Q: The target is a WD40 repeat protein from Cyclobacteriaceae: MNKPCTFYIHLFVVLMFWSCASDRSSQESVSDIQNGEILEEQILAENGLQQIKQWSDYWKEKSPTFNPAAFTLERKETFEELEWPEENPIVSGNPFYPYLIPNPEGKGVVDIYSYKVFVPAEGKPGFQPDSEVIFFKENGMRERLLFIGPSGGFEEAVWVSPDKLLVAGYFEEEEGVSPKLWLVDIQSKQYSIFKHPVITTNLDKQGYLIRKLSNIDF

The starting design is a 66-residue minibinder: SIEEEFKEVRRKFREWFKRYANARKEFQRIAFEEGDEEKAMRKYNEIDKEYKKLKKEKIEIQERAQ

The two are predicted to dock like this:
């Protein structure tokens, strides 16, 4: 009596464990988990947008149909895992020091501006073609969290939880420029990309950075 | 295999990254020292196109692995 029940329970548990590792046989369970994660990420992105209202206000100024609630998940990507030993060179006196974005649990600091903006010893600052989100970790390692070429840019960022960084910016296509969000998870080494239906030709791709980086004499 | 495809794309990203470092230095020299931002951007667009190709390849492999 007890042995047949114990055997079925044991076999069922083993199959459930293996099925959770299997793509096909646990598709409904995986789908429910994925849908819950998408909703959670949507809420985090919306909360982060409220913390960076200056960015949303700028976009609404440039495109009156911009609606912060209109962002939707486009896709997820894994990190490229580009990490090097380097202590944070952005210290007091560096023009980018006021714009560092410290992790709320002390895991490190984020910089999104020093890679894009070239500040020479003499002459006017300039803009380099690509953008990078760098995480200077507390362990002395530097990791590239995000990278984008000349068609896009990173404009603002905020930690929305100890492990998740919201980055706001844009991407340019043939028809014009659209706002974009990246929700970066430093624990799982993935990021979610959110798209917006707005497409505008009324945006200077450098305009937000010039406004944000007021300590830099462009 | 999917695993072998990911390994190959990662290798291509590492090779691209080596060339990218040089392209970035050249951009700084041409754009800010020579003062020719248009020329600097034209030369830089070649390395950016390679990146976009690699990114697309990675995404396609990820979609097949799901």
């Amino acid at each position: 009596m007890n042995k047949p029940c114990t055997f079925y329970i044991h076999l069922f548990v083993v199959l459930m464990f293996w099925s959770c590792a299997s793509d096909r046989s646990s598709q409904e369970s995986v789908s429910d988990i994925q849908n819950g994660e998408i909703l959670e990420e949507q809420i985090l992105a919306e909360n982060g947008l409220q913390q960076i209202k200056q960015w949303s206000d700028y976009w609404k100024e440039k495109s009156p149909t911009f609606n912060p609630a209109a962002f939707t998940l486009e896709r997820k990507e894994t990190f490229e895992e580009l990490e090097w030993p380097e202590e944070n060179p952005i210290v007091s006196g560096n023009p980018f020091y006021p714009y560092l974005i410290p992790n709320p649990e002390g895991k490190g600091v984020v910089d999104i501006y020093s890679y894009k903006v070239f500040v020479p010893a003499e002459g006017k600052p300039g803009f380099q073609p690509d953008s990078e989100v760098i995480f200077f970790k507390e362990n002395g390692m530097r990791e590239r969290l995000l990278f984008i070429g000349p068609s896009g840019g990173f404009e603002e960022a905020v930690w929305v939880s100890p492990d998740k960084l919201l980055v706001a910016g844009y991407f340019e296509e043939e028809e014009g420029v659209s706002p974009k969000l990246w929700l970066v998870d430093i624990q799982s080494k993935q990021y979610s990309i959110f798209k917006h239906p707005v497409i505008t030709t009324n945006l200077d791709k450098q305009g937000y950075l010039i406004r944000k980086l007021s300590n830099i004499d462009f | 295999s999917i695993e072998e495809e990911f390994k190959e794309v990662r290798r291509k990203f590492r090779e691209w990254f080596k060339r990218y470092a040089n392209a970035r230095k050249e951009f700084q020299r041409i754009a800010f020292e020579e003062g020719d931002e248009e020329k600097a951007m034209r030369k830089y667009n070649e390395i950016d196109k390679e990146y976009k190709k690699l990114k697309k390849e990675k995404i396609e492999i990820q979609e097949r692995a799901q």

How does it sit?

A: Two helices lie across the target's strands and loops. Helix 1 runs from target E81 and L82 toward Y115, F118 and Q128. Helix 2 returns past target P129 and D130 to E80, T78 and E77. All structures and binding outcomes here are computer predictions, not measurements.

Q: What happens with Y51F and K55Y together?

A: On helix 2, Y51 hydrogen-bonds to target E80 and rests against F147, while K55 forms salt bridges with target E77 and E80 and a hydrogen bond with Y191. The variant comes out behind in the prediction and cannot be placed reliably. Removing a hydroxyl and a positive charge probably suits this acidic patch poorly, though neither change is isolated.

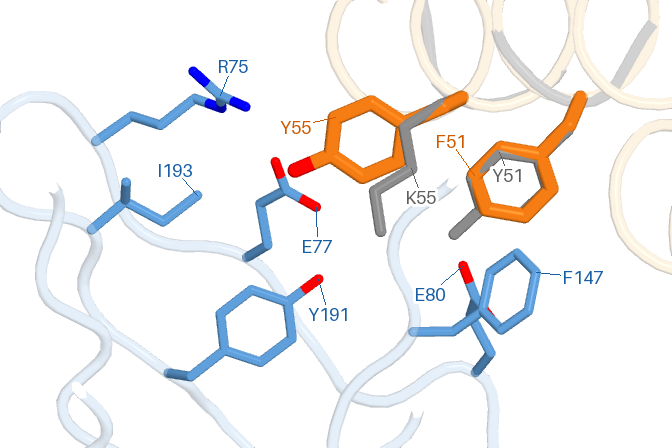
Y51F and K55Y are laid onto the earlier pose, with old side chains gray, new ones orange and target residues, including E77, E80, F147 and Y191, blue. These views use one predicted model apiece and draw its polar contacts as dashes; the text follows the consensus of the predictions, so the two can differ.

Q: And Q62E?

A: Q62, late in helix 2, hydrogen-bonds to target T78. Predicted affinity is higher with glutamate, making this the running best. E62 bonds to both the side chain and backbone of T78 and lies against it and E77, while binder K58 gains a salt bridge to E77. These gains may outweigh putting an acid beside an acid.

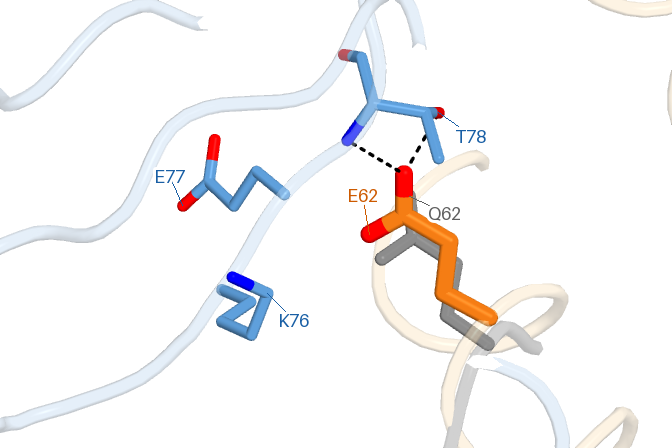
Q62E is shown with target K76, E77 and T78.

Q: What about F13I with R14Y?

A: Both are on helix 1, where F13 touches target E80 and R14 touches target L82. The pair comes out far ahead in the prediction, and both are carried forward. I13 and Y14 keep the same partners, while binder Y20 loses its packing against D130 and K58 its bridge to E77. Tyrosine may suit the nonpolar L82 better, but the contacts do not explain so large a gain, and neither change can take sole credit.

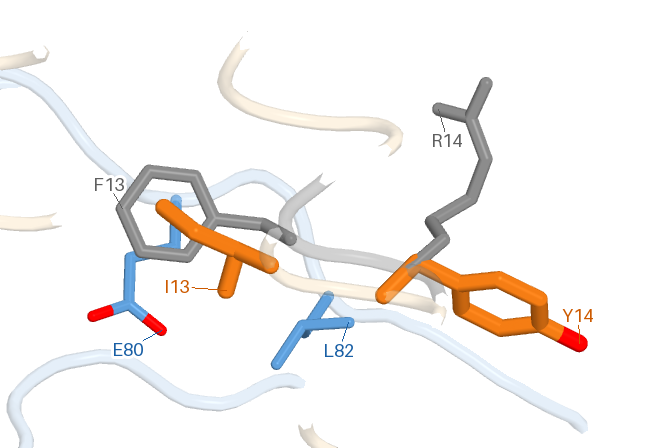
F13I and R14Y appear beside target E80 and L82.

Q: How does R10K fare?

A: R10, on helix 1, hydrogen-bonds to target T78 and the F79 backbone, lies along E80 and E81, and forms a salt bridge with E81. The change is predicted to be very damaging, so R10 stays. Lysine keeps only the salt bridge, with small contact shifts elsewhere. In this design, it may be unable to replace arginine's broad hydrogen-bonding head.

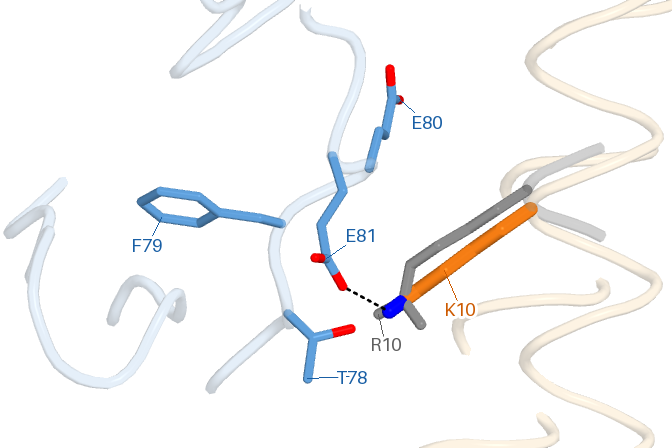
R10K is shown with target T78, F79, E80 and E81.

Q: What does F27L do?

A: F27, on helix 1, rests on target P129. Predicted affinity is much lower with leucine, and no dependable binding arrangement emerges. Aromatic rings stack well against proline, which a smaller, branched side chain probably cannot match.

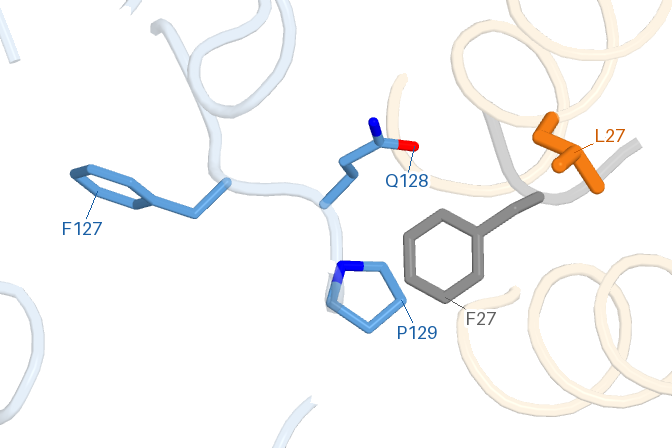
F27L appears with target F127, Q128 and P129.

Q: And F17I together with M41V?

A: F17, on helix 1, contacts target L82, W84 and R144, while M41, on helix 2, contacts target P129 and P150. This variant falls far behind the running best in the prediction. Its placement is uncertain. Both replacements are smaller and branch near the backbone, which might cost reach or helix stability, but their effects cannot be separated.

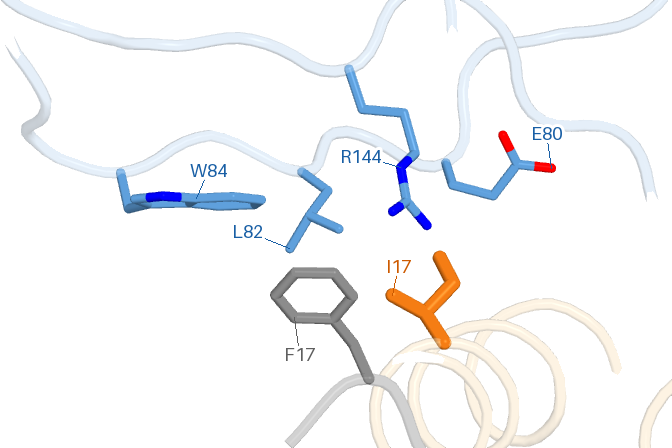
F17I is shown with target E80, L82, W84 and R144.

Q: What about R19K?

A: R19, on helix 1, has no lasting contact with the target. Predicted affinity is about the same, and the running best stands. Lysine finds no steady partner either, which probably explains the indifference.

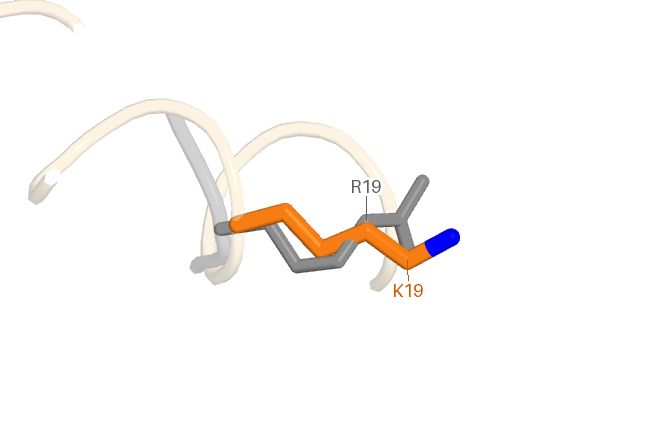
R19K is shown with no target residue near enough to draw.

Q: How does R24Y turn out?

A: R24, on helix 1, lies against target Y115 and hydrogen-bonds to its backbone and to Q128. Tyrosine is predicted to be severely damaging. The variant has no trustworthy pose, but a rigid ring seems unlikely to reproduce the bonds made by arginine's long, flexible side chain.

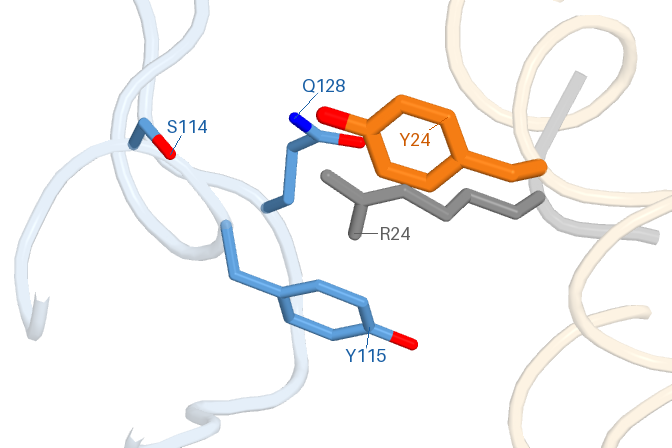
R24Y is laid onto the earlier pose beside target S114, Y115 and Q128.

Q: And Y20S?

A: Y20, on helix 1, hydrogen-bonds to target Y115 and D130 and leans on Y115. Serine comes out ahead in the prediction and joins the running best. It makes no steady target contact, but binder D48 now settles against target P150. Removing the bulky ring may let the helices seat better, though the contacts alone do not establish why.

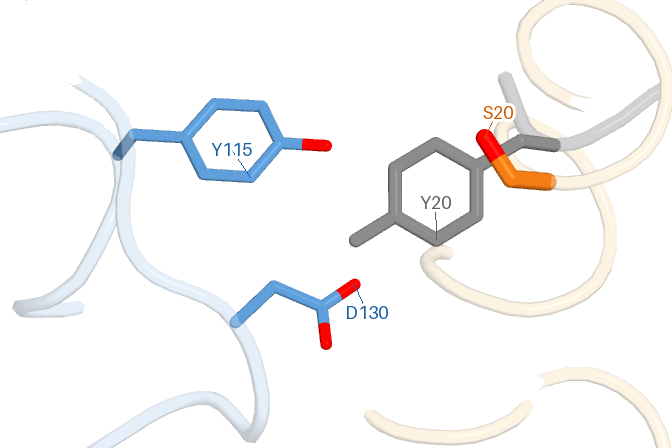
Y20S appears with target Y115 and D130.

Q: What happens with W16K?

A: W16, on helix 1, sits against target F147. The change is predicted to be tolerated, with no clear gain, so W16 remains. Lysine only grazes F147, and binder F32 picks up contact with target F127. The large ring at position 16 appears dispensable here.

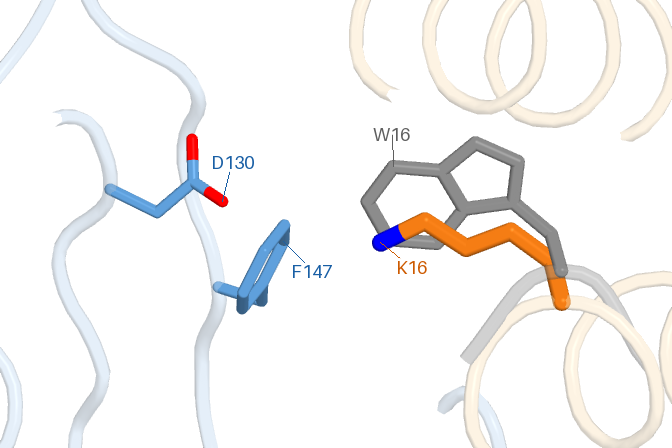
W16K is shown with target D130 and F147.

Q: What does R10K do on the design carrying S20?

A: R10 still engages target T78 through E81 as before. This time the variant comes out about level in the prediction, and is not kept. K10 holds the E81 salt bridge and now also the F79 backbone bond, while binder F32 gains contact with F127 and K58 loses contact with E80. Keeping that backbone bond may soften the change, whose effect seems to depend on the surrounding design.

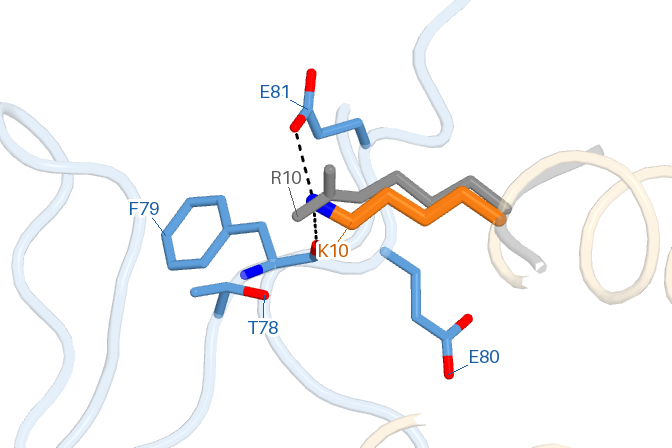
R10K appears beside target T78, F79, E80 and E81.

Q: How about F17R?

A: Binder F17 still lies against target L82, W84 and R144. Predicted affinity is essentially unchanged, and F17 stays. Arginine turns to target E81, forming a salt bridge as binder R10 loses its own. Binder I13 also leaves E80, while Y44 gains contact with P150. The new interactions may roughly balance those lost.

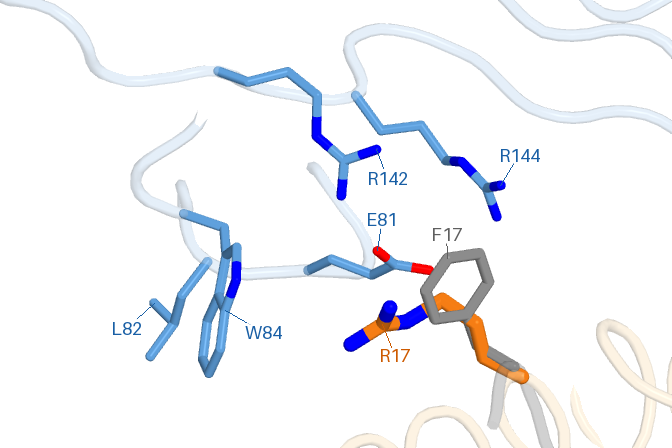
F17R is shown with target E81, L82, W84, R142 and R144.

Q: And E63Y?

A: E63, near the end of helix 2, has no consistent target partner. The change is predicted to be neutral and is not carried forward. Tyrosine also stays unengaged, suggesting that this position lies outside the interface.

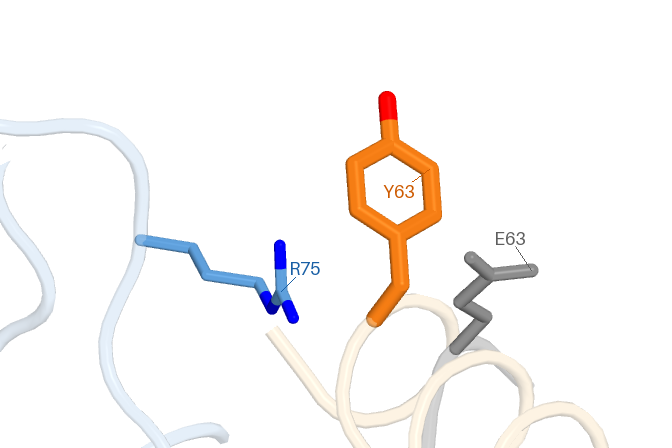
E63Y appears with target R75.

Q: What comes of F17H with K58Y?

A: F17 covers the target's L82, W84 and R144 patch. K58, on helix 2, hydrogen-bonds to the side chain and backbone of target T78 and touches E80. Predicted affinity is lower, so the pair is dropped. H17 touches L82 and bonds to R144, while Y58 bonds to the target's F79 backbone. Binder R10 loses its hold on T78, F79 and E80. Tyrosine may be displacing it, but neither change is isolated.

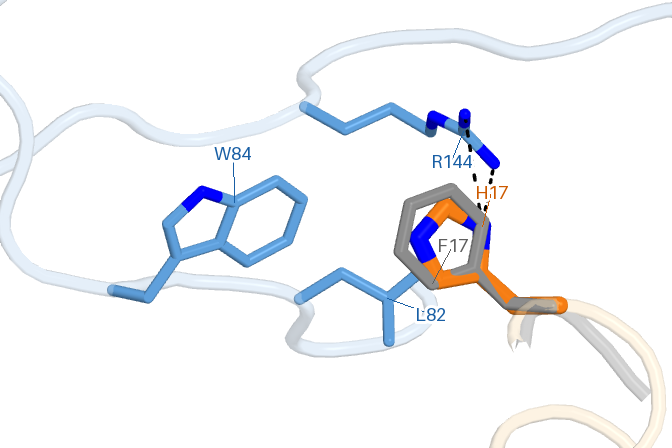
F17H is shown with target L82, W84 and R144.

Q: What about R24A?

A: Binder R24 still rests on target Y115, bonding to its backbone and to Q128. Alanine comes out far behind in the prediction. It has no steady target contact, and on helix 2, M41 loses its packing against P150 and Y51 against E80. Since both a large and a small replacement fare badly, arginine's particular reach and hydrogen bonding probably matter.

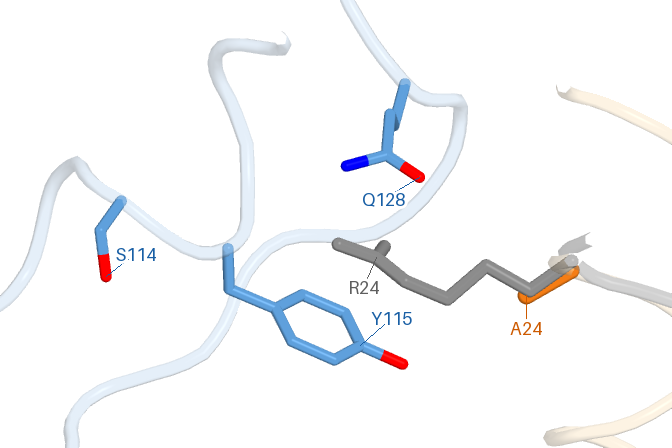
R24A appears with target S114, Y115 and Q128.

Q: Which design is best overall?

A: The one carrying F13I, R14Y, Y20S and Q62E has a confidently modelled interface and far higher predicted affinity than the start: SIEEEFKEVRRKIYEWFKRSANARKEFQRIAFEEGDEEKAMRKYNEIDKEYKKLKKEKIEIEERAQ

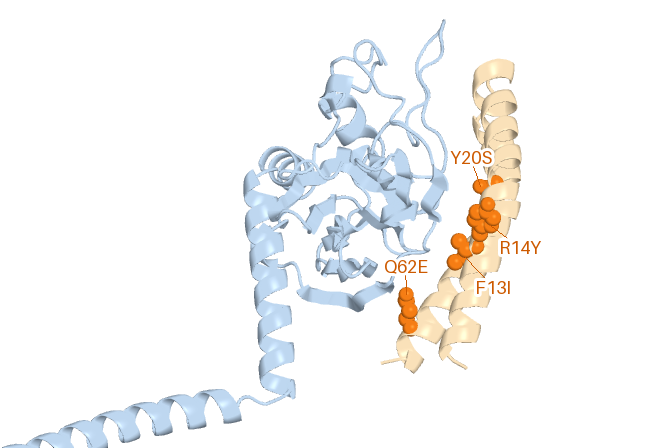
The final complex shows the target in pale blue and the binder in pale orange, with side chains that differ from the start as orange spheres.

Q: What does this target want from a binder?

A: The predictions favor arginine at binder position 24, reaching target Y115 and Q128, and an aromatic ring at 27 against P129. Binder Q28, F32, M41 and Y44 surround them with hydrogen bonds and nonpolar contact, though their individual worth is unknown.

Along the target's acidic E77 to E81 stretch, they favor positive charge and hydrogen bonding from binder R10, Y51, K55 and K58, with the last three changed only in pairs. Charge is not everything there, since E62 is favored and bonds to target T78. I13 and Y14 are favored together, and a small serine is preferred to tyrosine at 20. Position 17 accepts phenylalanine or arginine, while 16, 19 and 63 tolerate the replacements tried.

The predictions argue against replacing R24, putting leucine at 27, or combining Y51F with K55Y, F17I with M41V, or F17H with K58Y. At 10, arginine is safer than lysine, which is predicted to be very damaging in one design and tolerated in another.